User: A histidine on a strand sits amid the binding site of this target, a GrpB family protein from Pseudomonadota. What does the surface around it want from a 63-residue, two-helix minibinder?

Target: MGKHLVAIHHIGSTAVPGLAAKPIIDILLEVITHDSSDITSALCASGYQARGENGMSGRRYYTKGLQGRRTHHVHAFIQGSPDIIRHLAFRDYLRKYPDIRDSYAAVKYAAQRDCRGESNVYCELKNAFVQTHQQRALALYPF

Starting binder: YSEKSRKLRLEFIKATIAATEDTFKNEAEILEKLYKAGEISKEEFENLLNAAKRRRDELNRLL

A model of the two together, with the target as the first chain:
């Protein structure tokens, strides 16, 4: 393992057993620094495109696709970033509470139905659920 | 000189394969539950499961 990579985590809806999800695999990288060319070089050699922060300060975002559709997203954060804990806490919370997992699946389905293909509308329609349960997930997370 | 980069790439490939297999397993479990509950037919179950298998295989070929 390179000395700039601390950990690799499967995150997002595909990391939650029993959660219906689009087949886009989200991977979180904990890194020591964003200035490592080793990480970007390894991802690009695996077919990823570097996207910079892509709307989230402190993130390095990478995407990979097949035939015009996204297949993988990579989210790199510096070790100690609160965004790492936020993602892991939400994943672990949904793994632990199947009723809430199923409620989230219903919220996502309704948002996809109603967003008219606009990803910003999709995110808005599920935002209240995500904010509420992210706060609960963080409060329960064993630091 | 690129042994460090090669090890990092292999670690990432291994994690990606594991995530792809977990994703397929989750899809298959959901489809089986829907079939057993009578919400999809046997033909729909088989078609959707085969599509999930093809997606898994396509993702693994991208490595």

Model: Each design can be compared with the running best to find out. Every structure and effect on binding here is computed, not measured.

User: What does D to Y at position 22, in the first helix, do?

Model: Predicted affinity is far higher, making this the running best. The aspartate only grazed that histidine, target H10, whereas tyrosine lies against target H10, A15 and P17. Its broad ring probably covers this patch better, outweighing lost contacts with target M1 and R69.

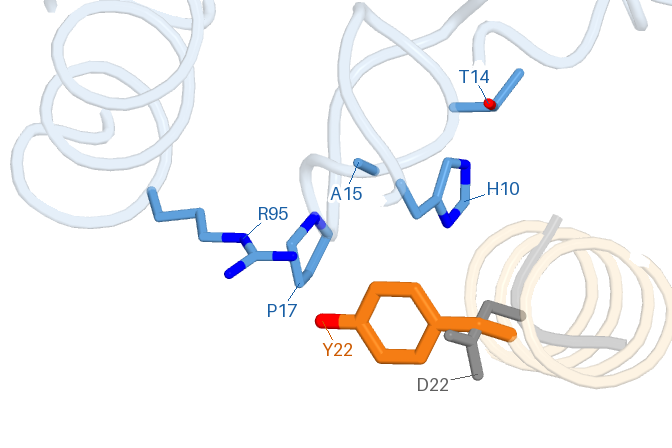
D to Y at position 22, with the old side chain gray, the new one orange, and target residues including H10, A15 and P17 blue. In every panel, a dashed line is a polar contact in that particular model; the text goes by what most predictions agree on, which may be fewer bonds.

User: And L to I at position 8 with E to R at position 11?

Model: The pair is superior by the score and carries forward. Isoleucine keeps leucine's contacts with target L5, D38 and I39 and adds A42. Arginine rests on target L5 and hydrogen-bonds to its backbone, where glutamate hardly reached. Either substitution could be responsible.

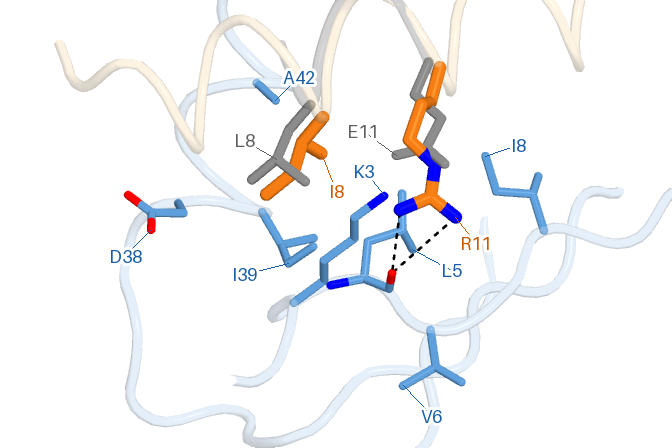
L to I at position 8 and E to R at position 11, near target L5, D38, I39 and A42.

User: What about R to W at position 9?

Model: Predicted affinity is about the same, so arginine stays. Tryptophan meets target A42, L43 and S46 but gives up the hydrogen bond to S46, and binder I8 loses some packing. Gains and losses may cancel.

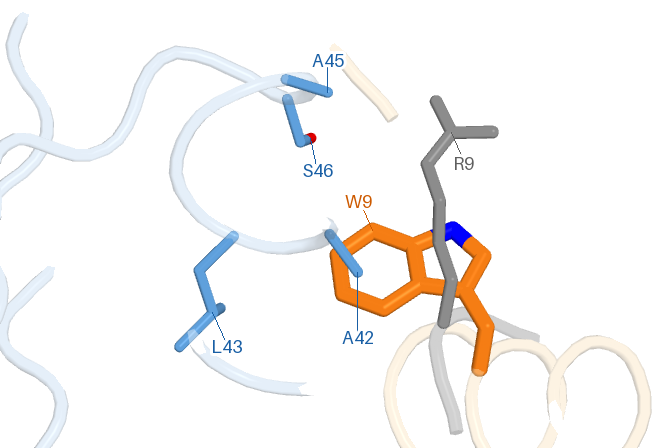
R to W at position 9, beside target A42, L43, A45 and S46.

User: How about K to E at position 4 with N to F at position 26?

Model: Together they are predicted to weaken binding, and neither is kept. Glutamate loses lysine's hydrogen bond to target H4 and sits against the acidic target D38. Phenylalanine touches target V16 and P17 but cannot make asparagine's hydrogen bond to the target T14 backbone. The two effects cannot be separated.

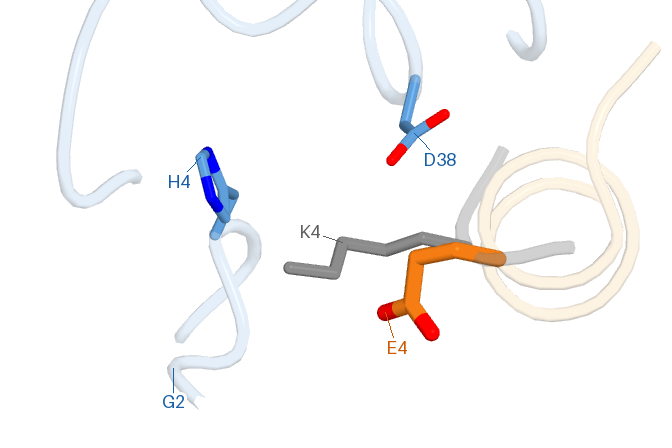
K to E at position 4, near target H4 and D38.

User: And S to D at position 5 with R to A at position 55, in the second helix?

Model: The predicted effect is negative, so the running best stands. Aspartate puts a like charge beside target D38, where serine was neutral, and alanine loses arginine's contact with target P23. Repulsion is plausible, though either substitution may contribute.

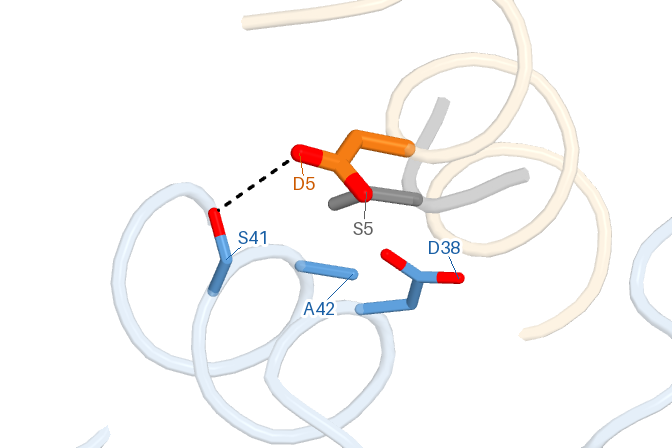
S to D at position 5, beside target D38, S41 and A42.

User: What happens with A to G at position 19?

Model: It is predicted to be severely damaging, and alanine remains. Alanine's methyl group rests on target H10, which glycine scarcely reaches, and binder N26 also loses its hydrogen bond to target T14. Glycine probably leaves a gap and may loosen the first helix.

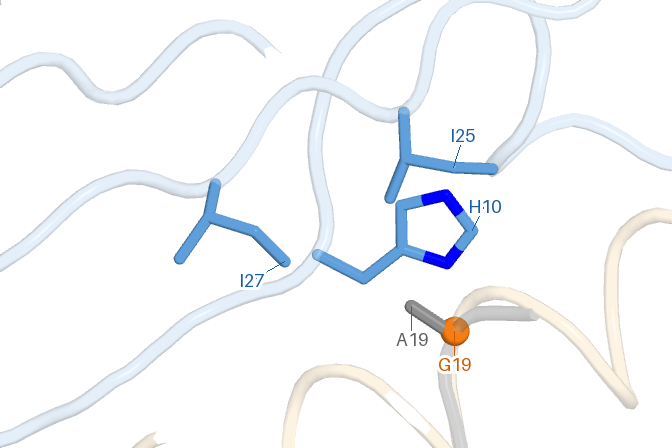
A to G at position 19, facing target H10, I25 and I27.

User: And E to I at position 58, in the second helix?

Model: It is predicted to be tolerated, without gain, and is not adopted. Glutamate leans on target L66, while isoleucine only brushes it, so the hydrophobic side chain apparently finds little to bury against.

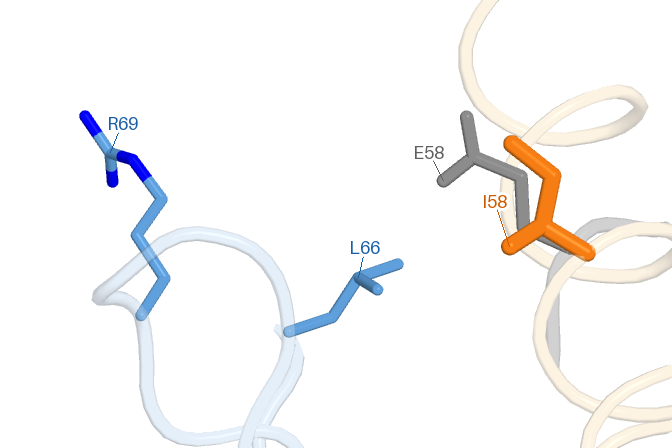
E to I at position 58, near target L66 and R69.

User: What about A to I at position 15?

Model: The design is level by the score, so alanine stays. Both side chains rest on I8 in a target strand, and the extra bulk finds no new partner.

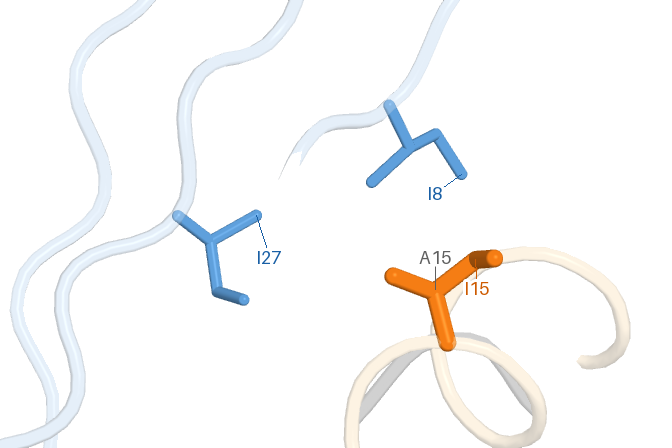
A to I at position 15, facing target I8 and I27.

User: How does I to E at position 8 fare?

Model: Predicted affinity hardly moves, and isoleucine is retained. Glutamate keeps target L5 but exchanges target D38, I39 and A42 for G2, while binder R9 loses its hydrogen bond to target S46. The contacts do not explain why this costs so little.

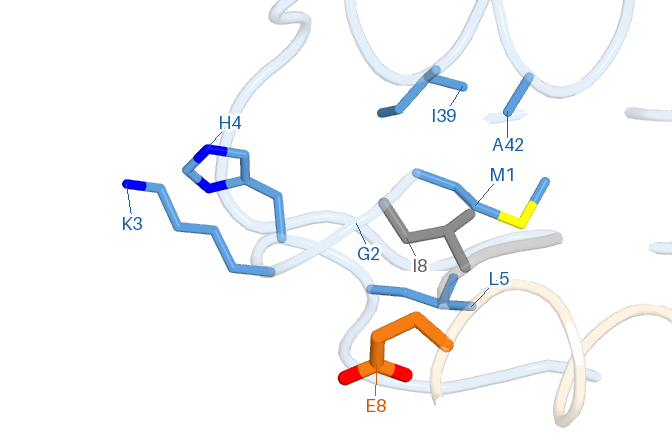
I to E at position 8, among target G2, L5, I39 and A42.

User: And R to F at position 55?

Model: The predicted effect is neutral, leaving arginine in place. Phenylalanine keeps the contact with target P23 and adds T71, which suggests that a positive charge is not essential here.

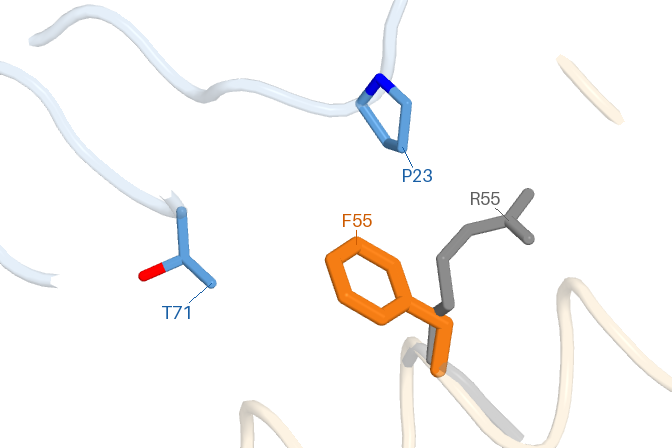
R to F at position 55, beside target P23 and T71.

User: What does F to Y at position 12 do?

Model: It is predicted to be tolerated, but does not displace the running best. Phenylalanine sits among target L29, L43, Y48 and V74. Tyrosine trades target L29 for I27 and hydrogen-bonds to Y48, perhaps just repaying the cost of burying its hydroxyl.

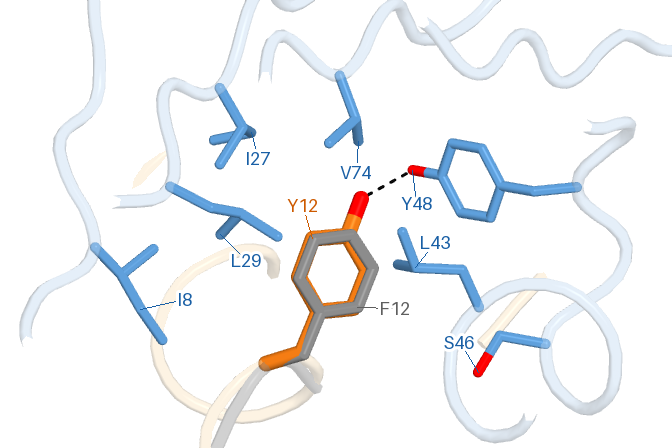
F to Y at position 12, among target I27, L29, L43, Y48 and V74.

User: And F to I at position 12?

Model: This is predicted to strengthen binding and becomes the running best. Isoleucine keeps target L29 and L43, leaves Y48 and V74, and gains L5. Binder T23 and L59 now reach target I25, although binder N26 loses its hydrogen bond. A smaller hydrophobic side chain may let both helices settle differently against the target.

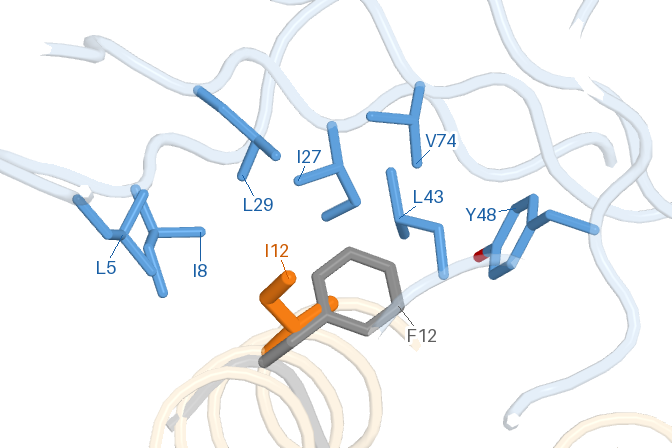
F to I at position 12, among target L5, L29, L43 and Y48.

User: What about I to E at position 30?

Model: Predicted binding is essentially unchanged, and isoleucine stays. It rests on G18 in a target loop, which glutamate only skims. A new hydrogen bond from binder T23 to the target T14 backbone may offset packing lost here and elsewhere.

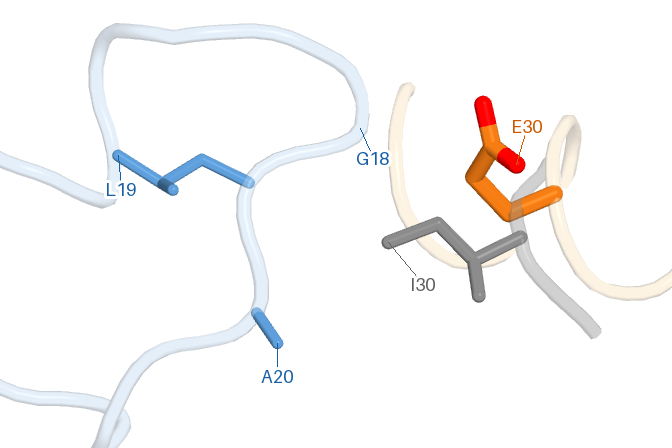
I to E at position 30, near target G18, L19 and A20.

User: How does T to Y at position 23 compare?

Model: It is about equal by the score and is not kept. Tyrosine retains threonine's contacts with target T14 and I25, adds P23, and hydrogen-bonds to the target A21 backbone. Why these additions bring no benefit is unclear.

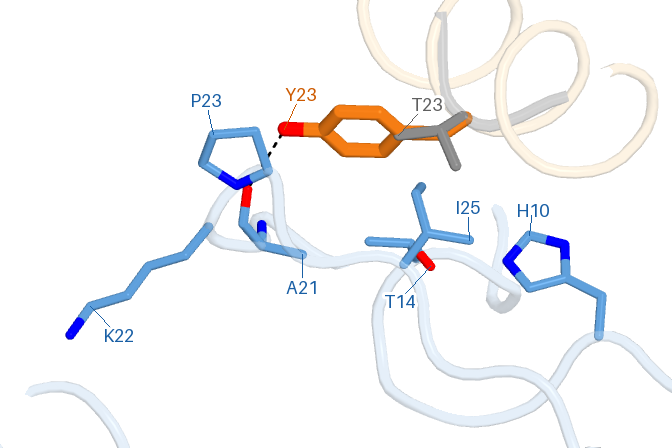
T to Y at position 23, among target T14, A21, P23 and I25.

User: And L to K at position 63, the binder's C terminus?

Model: The predicted effect is negligible, so leucine remains. Leucine lies at the fringe of target K64 and H72, and lysine finds no lasting partner, so there seems little to lose.

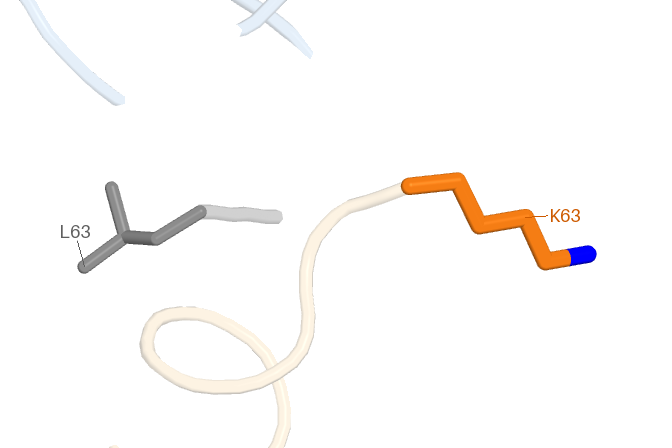
L to K at position 63, with the old binder laid onto the new pose.

User: What about A to E at position 19 with E to D at position 58?

Model: Predicted affinity is far lower, and both are dropped. The new glutamate hydrogen-bonds to the target H10 backbone, but binder Y22 loses contact with that histidine. Aspartate forfeits the packing on target L66 and the salt bridge to target R69. Crowding or buried charge at position 19 seems likely, since position 58 tolerated isoleucine, but this design does not isolate it.

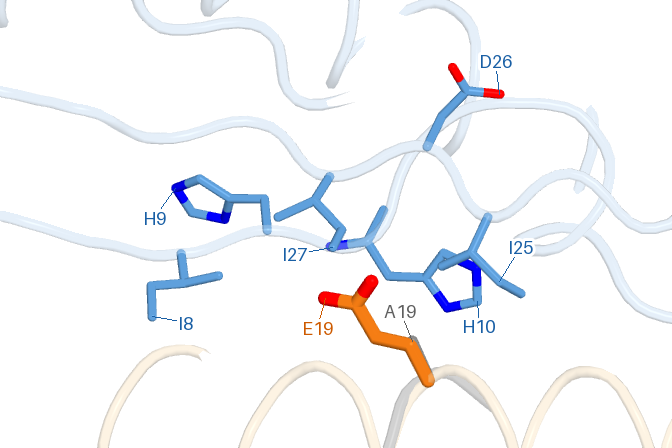
A to E at position 19, facing target H10, I25 and I27.

User: And Y to M at position 1 with L to Q at position 63?

Model: The pair is predicted to be advantageous and is kept. Methionine rests on target A45, where tyrosine had no stable contact, and glutamine hydrogen-bonds to target H72, which leucine only grazed. Binder S2 and S5 also gain hydrogen bonds to target D38, and binder R9 to target A45. Either end could supply the benefit.

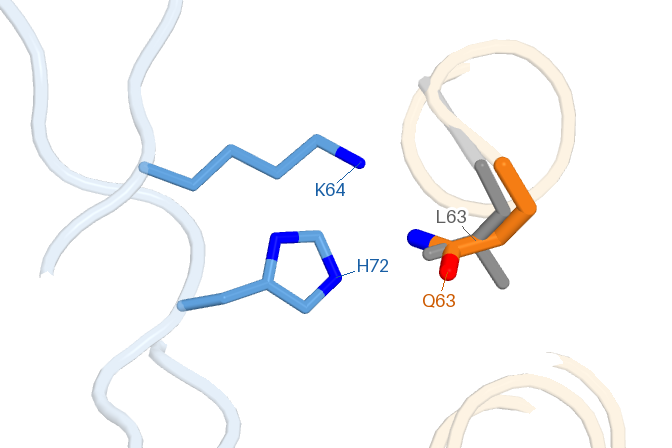
L to Q at position 63, beside target K64 and H72.

User: Which design is best overall?

Model: That last one, which is far superior to the start by the score. It carries M1, I8, R11, I12, Y22 and Q63: MSEKSRKIRLRIIKATIAATEYTFKNEAEILEKLYKAGEISKEEFENLLNAAKRRRDELNRLQ

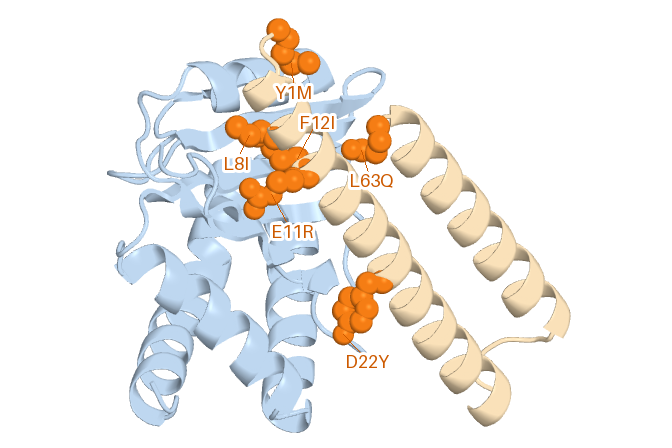
The final complex, with the target pale blue, the binder pale orange, and side chains that differ from the start as orange spheres.

User: So what does this target want from a binder?

Model: The predictions favor a first helix that covers target H10 with a small alanine at position 19 and an aromatic tyrosine at 22. At position 12 they prefer a branched aliphatic side chain to an aromatic one against target L5, L29 and L43. Two pairs are favored jointly: binder I8 with R11, near target L5, and binder M1 with Q63 at the ends. Each combines nonpolar packing with a hydrogen bond.

The substitutions made alone at binder positions 9, 15, 23, 30, 55 and 58 change little, even when they add contacts. The predictions argue most clearly against glycine at 19. With less certainty, because these came in pairs, they also disfavor glutamate there and acidic side chains at 4 or 5, beside target D38.